# Mutating a minibinder against an AAA family ATPase

The starting design was a helical minibinder of 88 residues, modelled against an AAA family ATPase from Enterobacterales, or possibly one domain of it.

Target sequence: MNSIFYLERNFMHGDRTYTETELLAASTHIVVLAEPGGGKTDLMKSIAQKLNTSVLNASVFAYVGADKENSSLIIDAVDEVARIDQSGIHKLLALARTSKPNRVIMSSRSSEWGLASTSIFEKFLGVSPMIVRLREFDQETL

Starting binder: SALRALKDVRDLLLQHAEQGAIAWAETADRVLSAGATPEERKLIWRLYMGLRVAKGVSPESFARIDRVYERHRGAMLEGQRDVDADLQ

In silico complex, binder last:
């Protein structure tokens, strides 16, 4: 295996476990919830690599947006935007909508994403996101 | 056009912050020196803020973008004001 330093991750949706590949096949609009230090940035990079694109930091994206049509938007650390400014998630999602993406994948800390966040996501993007929890490595995996 | 050039800077910034900073310093300085439109000033300010929160911009490039900001401080403040007004 030429895995260089990243172990592929698994996700929980209800009682079902998904691999990264299964998750990407299951939905075009995904929100990944993780605990602090859970490795969500490395995960988002792996997903972006699989989709032949790059990870967008949410704070940067909220200022600058993107102008590519038919793009996959992989936006990391959406919770950092909400922590600074409650309207930040509205700005971020409004900018995501203007890019007319065919896929949107976001990450957030579990504590910072709630039903209101899901409702705003649906309002701006017109699609209910598949919300999953990043499965943590057990201690045997390191 | 100037707006198109600024959108190209945005694409670079989103992919590679250091390359975005280099492109911003050249493009923003040129557009502001030529008399930026309100839309151009707003985008220039938004890209500046994106670079401020981005990771991976070298100290040398930060110094250069700060020099461009200070050279055109009035226009940068107008761009900021206009973005804030749009959000209300």
């Amino acid at each position: 295996m030429n895995s260089i330093f990243y172990l592929e991750r698994n996700f929980m949706h209800g009682d079902r476990t998904y691999t990264e590949t299964e998750l990407l096949a299951a939905s075009t609009h995904i929100v990944v919830l993780a605990e602090p230090g859970g490795g969500k940035t490395d995960l988002m990079k792996s997903i972006a690599q699989k989709l032949n694109t790059s990870v967008l930091n949410a704070s940067v994206f909220a200022y600058v947006g993107a102008d590519k049509e038919n793009s996959s938007l992989i936006i990391d650390a959406v919770d950092e935007v909400a922590r600074i400014d409650q309207s930040g998630i509205h700005k971020l999602l409004a900018l995501a909508r203007t890019s007319k993406p065919n896929r949107v994948i976001m990450s957030s800390r579990s504590s910072e994403w709630g039903l209101a966040s899901t409702s705003i996501f649906e309002k701006f993007l017109g699609v209910s996101p598949m919300i999953v929890r990043l499965r943590e490595f057990d201690q045997e995996t390191l | 056009s100037a707006l198109r050039a600024l959108k190209d800077v945005r694409d670079l910034l989103l992919q590679h912050a250091e390359q975005g900073a280099i492109a911003w310093a050249e493009t923003a300085d040129r557009v502001l020196s030529a008399g930026a439109t309100p839309e151009e000033r707003k985008l220039i300010w938004r890209l500046y803020m994106g670079l401020r929160v981005a990771k991976g911009v070298s100290p040398e490039s930060f110094a250069r973008i700060d020099r461009v900001y200070e050279r055109h401080r009035g226009a940068m403040l107008e761009g900021q004001r206009d973005v804030d007004a749009d959000l209300q």

The binder's helices 1 and 3 lay against a short target helix and its flanking loops. From helix 1, Lys7 and Arg10 formed salt bridges with target Asp67, Arg10 hydrogen-bonded to the backbone of Val64, and Leu14 rested on Leu56, Val64 and Ala66. From helix 3, Arg46, Leu47, Met49 and Val53 together covered target Ser59, Val60, Tyr63 and Val64, with Arg46 also bonding to the Tyr63 backbone.

All structures and binding changes here were computed by a predictive model, not measured. Each variant was built on, and compared with, the best design so far, called the baseline.

## Helices 1 and 3 around target Val64

Mutating leucine 14 to tyrosine, in helix 1, increased predicted affinity. The larger ring kept target Leu56 and Val64, exchanged Ala66 for Val60, and hydrogen-bonded to the backbone of Gly65. Adding a polar anchor while preserving hydrophobic packing probably explained the gain, and Tyr14 entered the baseline.

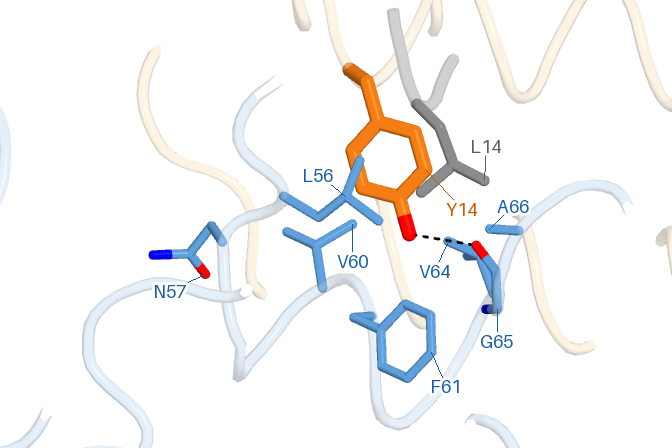
Leucine 14 to tyrosine near target Leu56, Val60, Val64 and Gly65, with the old side chain gray, the new one orange and target residues blue. These views use one predicted model apiece and draw its polar contacts as dashes; the description keeps to bonds found in a majority of the models.

The next variant combined leucine 13 to tyrosine, methionine 49 to phenylalanine and leucine 87 to isoleucine. The modelled interaction became much weaker, with no reliable placement of the binder. Previously, Leu13 had grazed target Val60, Met49 had lain against Tyr63, and Leu87, in the terminal loop, had met Lys91. The new rings may have crowded the interface, but no mutation was tested separately.

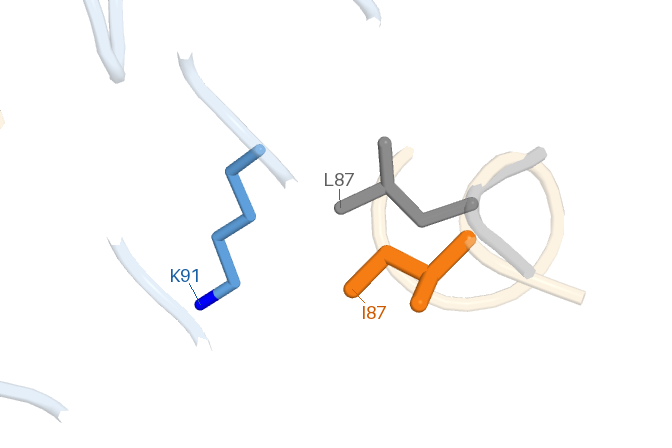
Leucine 87 to isoleucine beside target Lys91, overlaid on the baseline's pose.

Changing leucine 47 to threonine, in helix 3, was expected to reduce affinity. The shorter, more polar side chain hardly reached target Val64, which leucine had covered. Binder Leu13 gained packing against Val60, but Arg10 lost its bond to the Val64 backbone. Leucine was kept, its hydrophobic reach apparently suiting this spot.

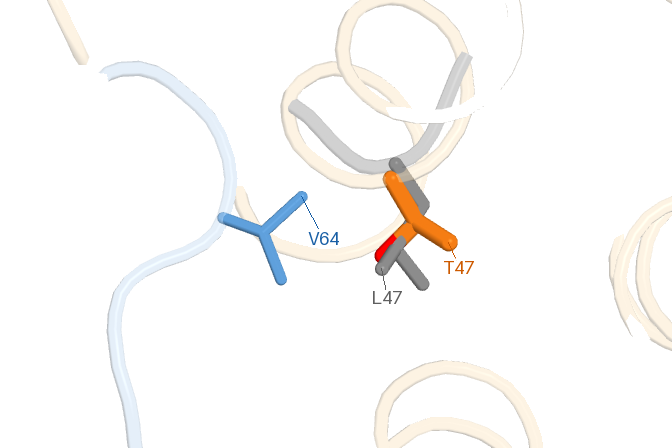
Leucine 47 to threonine beside target Val64.

With glycine 50 to valine, also in helix 3, predicted affinity fell sharply, and the model could not settle on a complex. Gly50 had lightly touched target Val60, Tyr63 and Val64. Glycine's lack of a side chain lets helices approach closely, so a branched replacement probably did not fit.

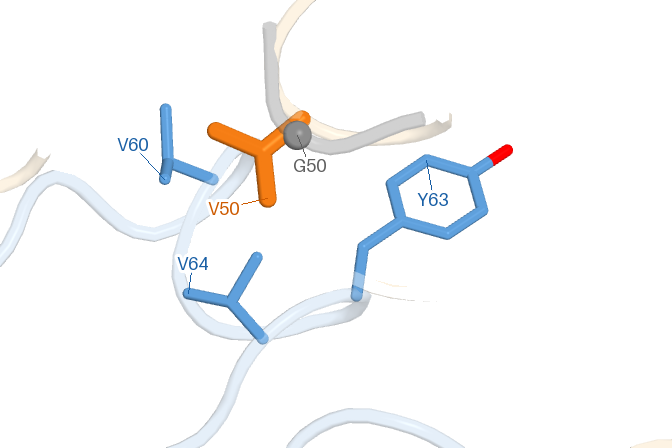
Glycine 50 to valine among target Val60, Tyr63 and Val64, superimposed on the baseline's pose.

## The Gly65 loop and the binder's periphery

A variant carrying tyrosine 14 to histidine, alanine 54 to serine and glutamine 80 to arginine came out ahead in the prediction. His14 gave up target Val60 but retained Leu56, Val64 and the Gly65 hydrogen bond. Ser54, in the loop after helix 3, only brushed Val60, as alanine had, and neither residue at position 80, in helix 5, made a lasting contact. Binder Arg46 traded its Tyr63 packing for a bond to the Val64 backbone. No single cause stood out, and all three mutations were carried forward.

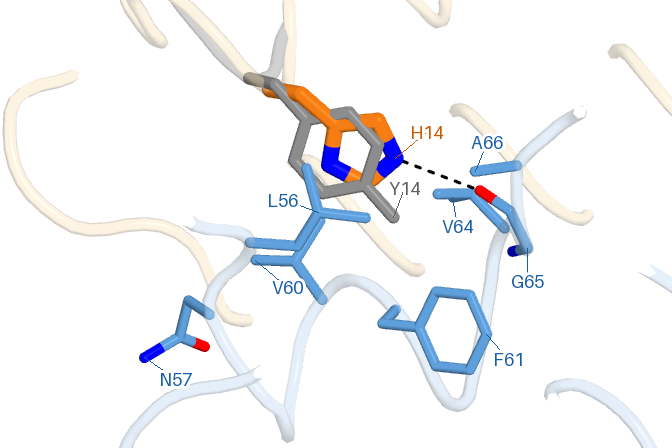
Tyrosine 14 to histidine near target Leu56, Val60, Val64 and Gly65.

Next came tryptophan 24 to phenylalanine in helix 2, proline 38 to lysine in helix 3 and leucine 77 to proline in a loop. The modelled interaction got stronger. None of these positions steadily touched the target before or after. However, binder Trp45 now leaned on target Tyr63, Arg46 swapped its Val64 bond back for Tyr63 packing, and Arg80 hydrogen-bonded to the backbone of Ala62. The mutations may have subtly repositioned the helices, and this variant became the baseline.

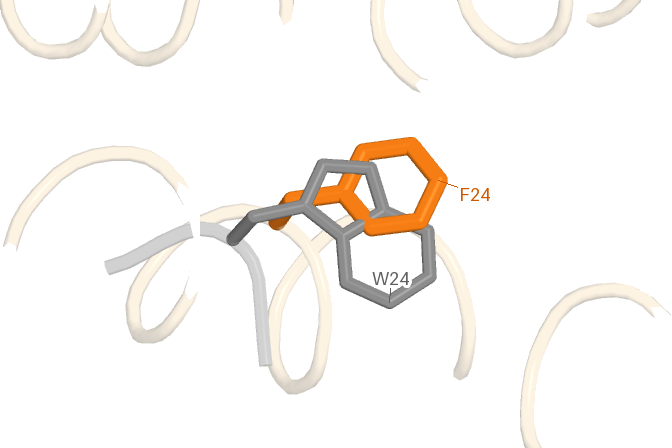
Tryptophan 24 to phenylalanine, with no target residue near enough to draw.

## Around target Tyr63

Together, arginine 10 to glycine, arginine 46 to isoleucine and valine 53 to alanine greatly decreased predicted affinity, leaving no dependable pose. The arginines had bonded to the target backbone at Val64 and Tyr63, respectively, and Val53 had covered Val60 and Tyr63. The replacements offered no side-chain hydrogen bond donors and less packing surface, plausibly weakening several anchors at once.

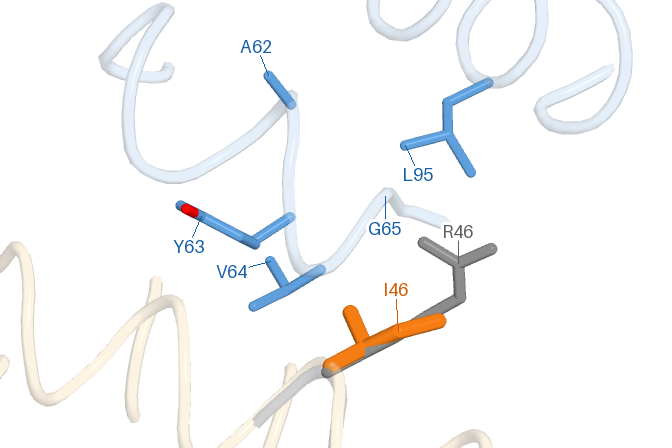
Arginine 46 to isoleucine near target Ala62, Tyr63 and Val64, overlaid on the baseline's pose.

The combination of tryptophan 45 to leucine, serine 54 to isoleucine and glutamine 88 to tyrosine came out far behind in the prediction. Ile54 packed against target Val60, and Tyr88, at the chain's end, reached Phe124, whereas glutamine had only skimmed Arg97. But Leu45 lost tryptophan's contact with Tyr63, Arg46 stopped packing there, and Val53 left Val60. New contacts at the edge apparently could not repay losses at the center.

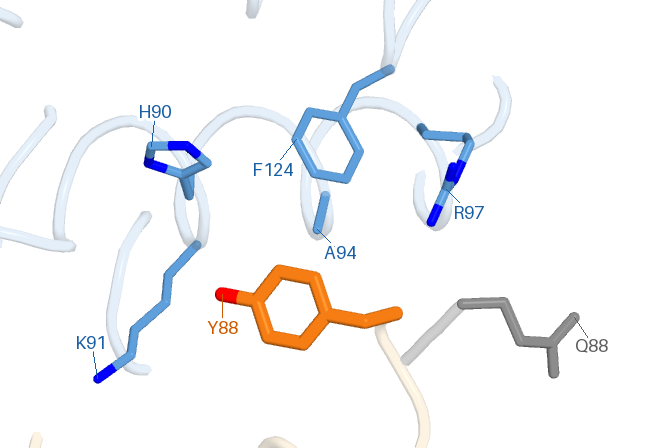
Glutamine 88 to tyrosine near target Ala94, Arg97 and Phe124.

On its own, arginine 46 to tyrosine made the modelled interaction much weaker. The ring still lay against target Tyr63, but the backbone hydrogen bond disappeared. Binder Arg80 also lost its bond to Ala62, and Leu87 lost Ala94 and Leu95. This suggested that packing was not enough here, and that arginine's long, flexible donor helped align neighboring contacts.

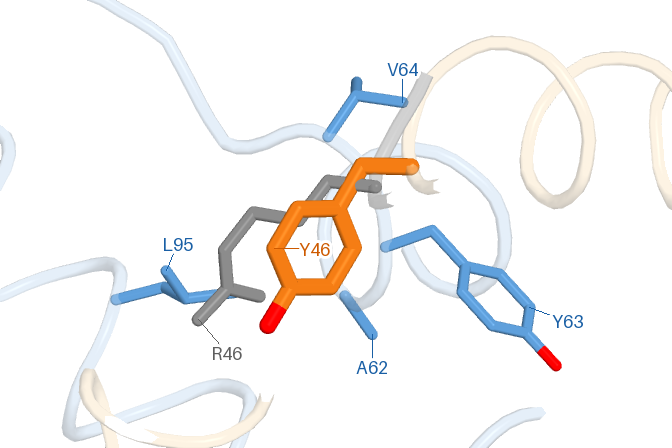
Arginine 46 to tyrosine near target Ala62, Tyr63, Val64 and Leu95.

Mutating methionine 49 to valine, glycine 50 to arginine and arginine 80 to methionine was expected to reduce affinity severely. No convincing complex emerged. Met49 and Arg80 had both lain against target Tyr63, and methionine could not reproduce Arg80's bond to Ala62. Given the earlier valine result, the bulk at position 50 might alone have been enough.

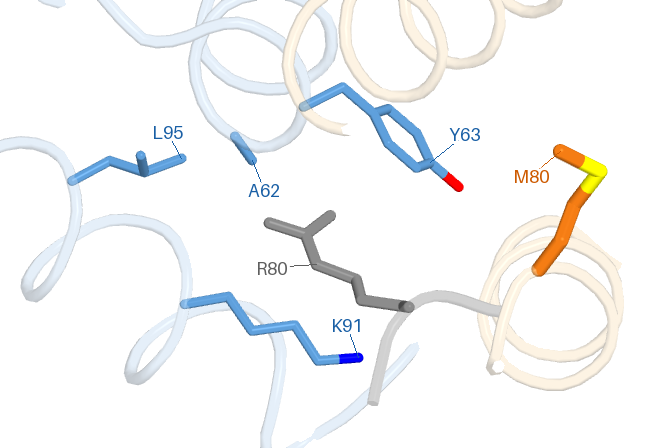
Arginine 80 to methionine near target Ala62, Tyr63 and Lys91, superimposed on the baseline's pose.

Glycine 50 to alanine also lowered predicted affinity greatly. The added methyl group met target Val60, as did binder Leu13, and binder Asp84 formed a salt bridge with Lys91. Meanwhile, Arg10 lost target Gly65, His14 lost Val64, and Leu87 lost Ala94. Even the smallest addition seemed to disturb the fit, supporting the idea that this position needed to stay free of bulk.

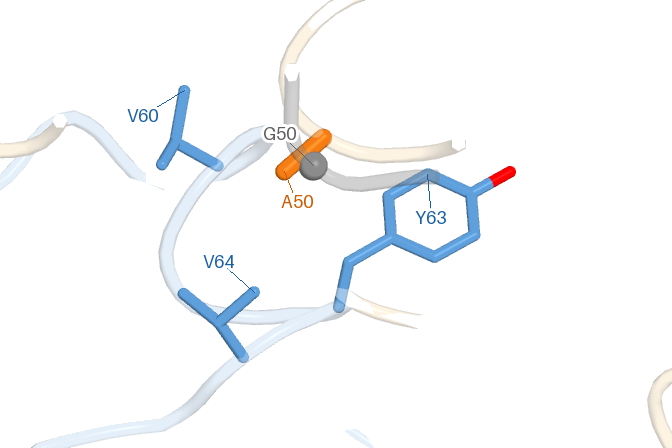
Glycine 50 to alanine among target Val60, Tyr63 and Val64.

## Helix 5 and the interface edges

With arginine 10 to alanine, serine 54 to aspartate and aspartate 84 to methionine, the modelled interaction weakened drastically, and the binder's position became uncertain. Arg10 had bonded to target Val64 and stretched along Gly65 and Ala66, whereas Ser54 and Asp84 had only grazed Val60 and Lys91. Shortening Arg10 was the likeliest cause, though a charge beside hydrophobic Val60 could have contributed.

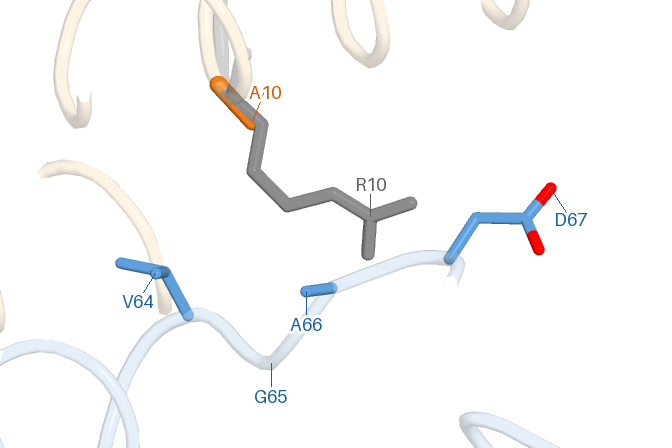
Arginine 10 to alanine near target Val64, Gly65, Ala66 and Asp67, overlaid on the baseline's pose.

Serine 54 to asparagine, arginine 80 to lysine and glutamine 88 to arginine together produced a large drop in predicted affinity. The binder shifted, with Asn54 bonding to target Asn57 and Ser59, while Lys80 and Arg88 found no steady partner. His14 gained contacts with Asn57 and Val60, and Arg10 formed a salt bridge with Asp67 but lost its Val64 bond and its packing on Gly65 and Ala66. The new polar contacts apparently favored a poorer arrangement, in which lysine preserved Arg80's charge but not its contacts.

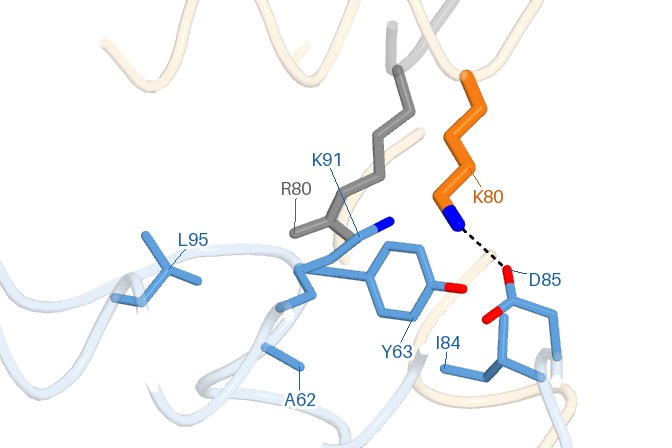
Arginine 80 to lysine near target Ala62, Tyr63 and Lys91.

A variant with histidine 14 to lysine, valine 53 to isoleucine and arginine 80 to leucine fell well behind in the prediction and could not be placed reliably. It removed the ring that had bonded to target Gly65 and the donor to Ala62, while enlarging a side chain against Val60 and Tyr63. Any of these could have mattered.

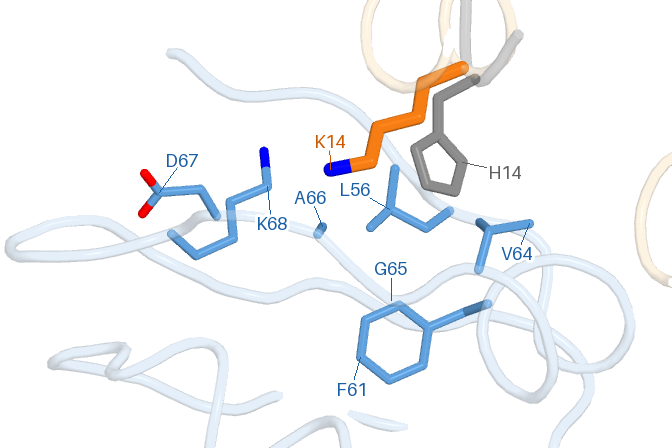
Histidine 14 to lysine near target Leu56, Val64 and Gly65, superimposed on the baseline's pose.

Changing histidine 14 to leucine, serine 54 to alanine and arginine 80 to glutamine restored the starting residues at those positions and was expected to reduce affinity substantially. Leu14 still covered target Leu56 and Val64 but made no bond to Gly65, and Arg10 lost its packing there. Ala54 remained a slight contact for Val60, while Gln80 only brushed Tyr63 and Lys91, without the Ala62 bond. Losing the backbone anchors was a reasonable explanation.

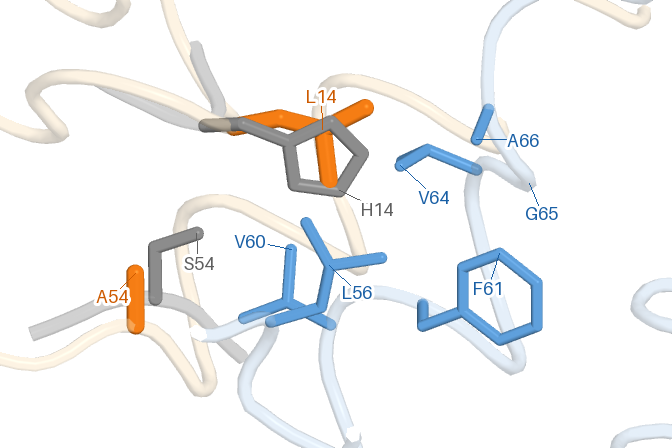
Histidine 14 to leucine and serine 54 to alanine near target Leu56, Val60, Val64 and Gly65.

For tryptophan 45 to threonine, arginine 46 to phenylalanine and arginine 80 to phenylalanine, predicted affinity decreased steeply, with no trustworthy pose. All three original residues had surrounded target Tyr63. Threonine offered far less surface, and phenylalanine side chains could not supply the arginines' backbone bonds, echoing the result with Tyr46.

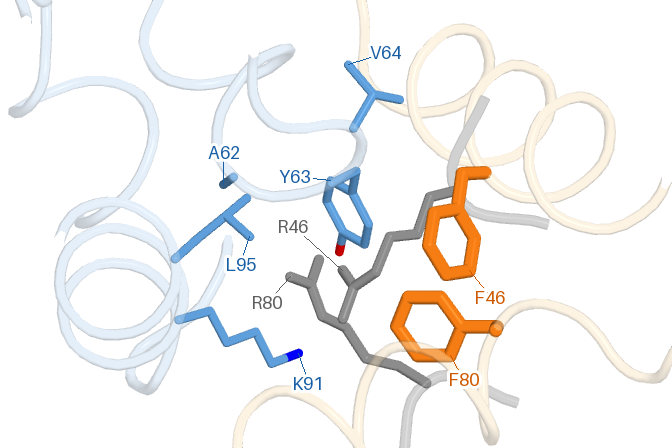
Arginine 80 to phenylalanine and arginine 46 to phenylalanine near target Ala62, Tyr63 and Lys91.

The modelled interaction was also far weaker with leucine 47 to glutamate, methionine 49 to glutamine and arginine 80 to alanine, and no clear binding mode appeared. Polar groups replaced the hydrophobic partners of target Val64 and Tyr63, and the donor to Ala62 was removed. Burying unpaired polar groups is costly, which may have been part of the problem.

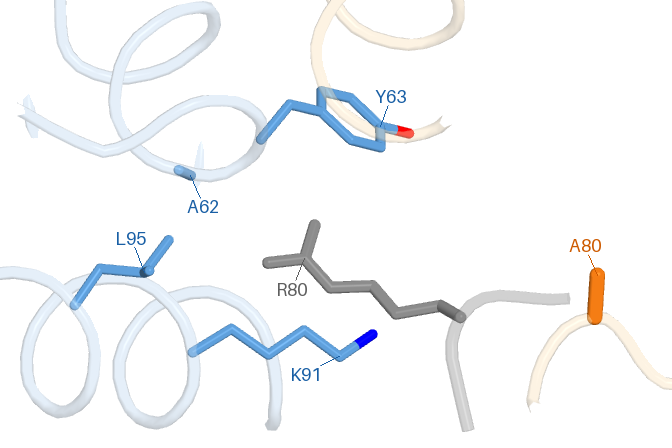
Arginine 80 to alanine near target Ala62, Tyr63 and Lys91, overlaid on the baseline's pose.

Valine 53 to serine, arginine 80 to threonine and leucine 87 to proline came out far behind in the prediction, again without a settled pose. Val53 had covered target Val60 and Tyr63, and Leu87 had covered Ala94 and Leu95. Shrinking these residues along with Arg80 probably removed too much of the contact surface.

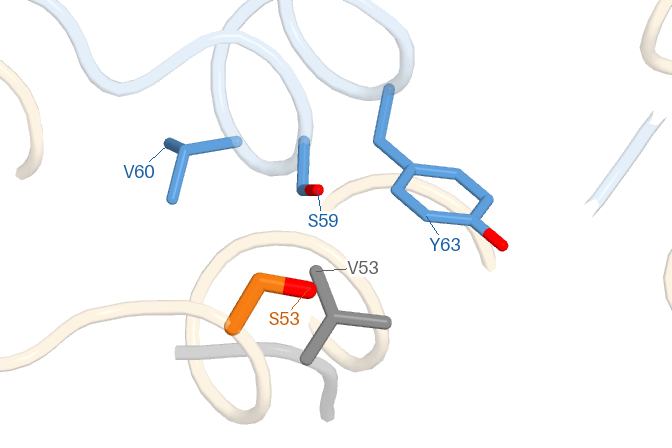
Valine 53 to serine beside target Ser59, Val60 and Tyr63.

## What the predictions favored

The best design carried His14, Phe24, Lys38, Ser54, Pro77 and Arg80. Its interface was modelled with confidence, and its predicted affinity was far above that of the start.

Final binder: SALRALKDVRDLLHQHAEQGAIAFAETADRVLSAGATKEERKLIWRLYMGLRVSKGVSPESFARIDRVYERHRGAMPEGRRDVDADLQ

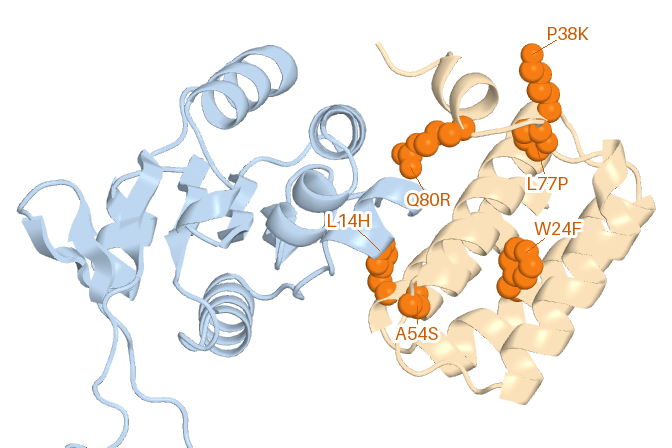
The final complex, with the target pale blue, the binder pale orange and side chains that differ from the start as orange spheres.

The predictions favored hydrophobic cover for target Val60, Tyr63 and Val64, supplied by binder Trp45, Leu47, Met49 and Val53, with Leu87 reaching Ala94 and Leu95. Around this patch, they favored hydrogen bonds to the target's backbone: Arg80 to Ala62, Arg46 to Tyr63, Arg10 to Val64, and histidine or tyrosine at position 14 to Gly65. Arg80 was retained despite lying near the like charge of target Lys91.

Single mutations gave the clearest support for a bonding ring at position 14, arginine at 46, leucine at 47 and glycine at 50, while the other preferences rested on combined changes. The predictions argued against adding any bulk at position 50, making the hydrophobic center smaller or more polar, and trading backbone anchors for peripheral packing or salt bridges.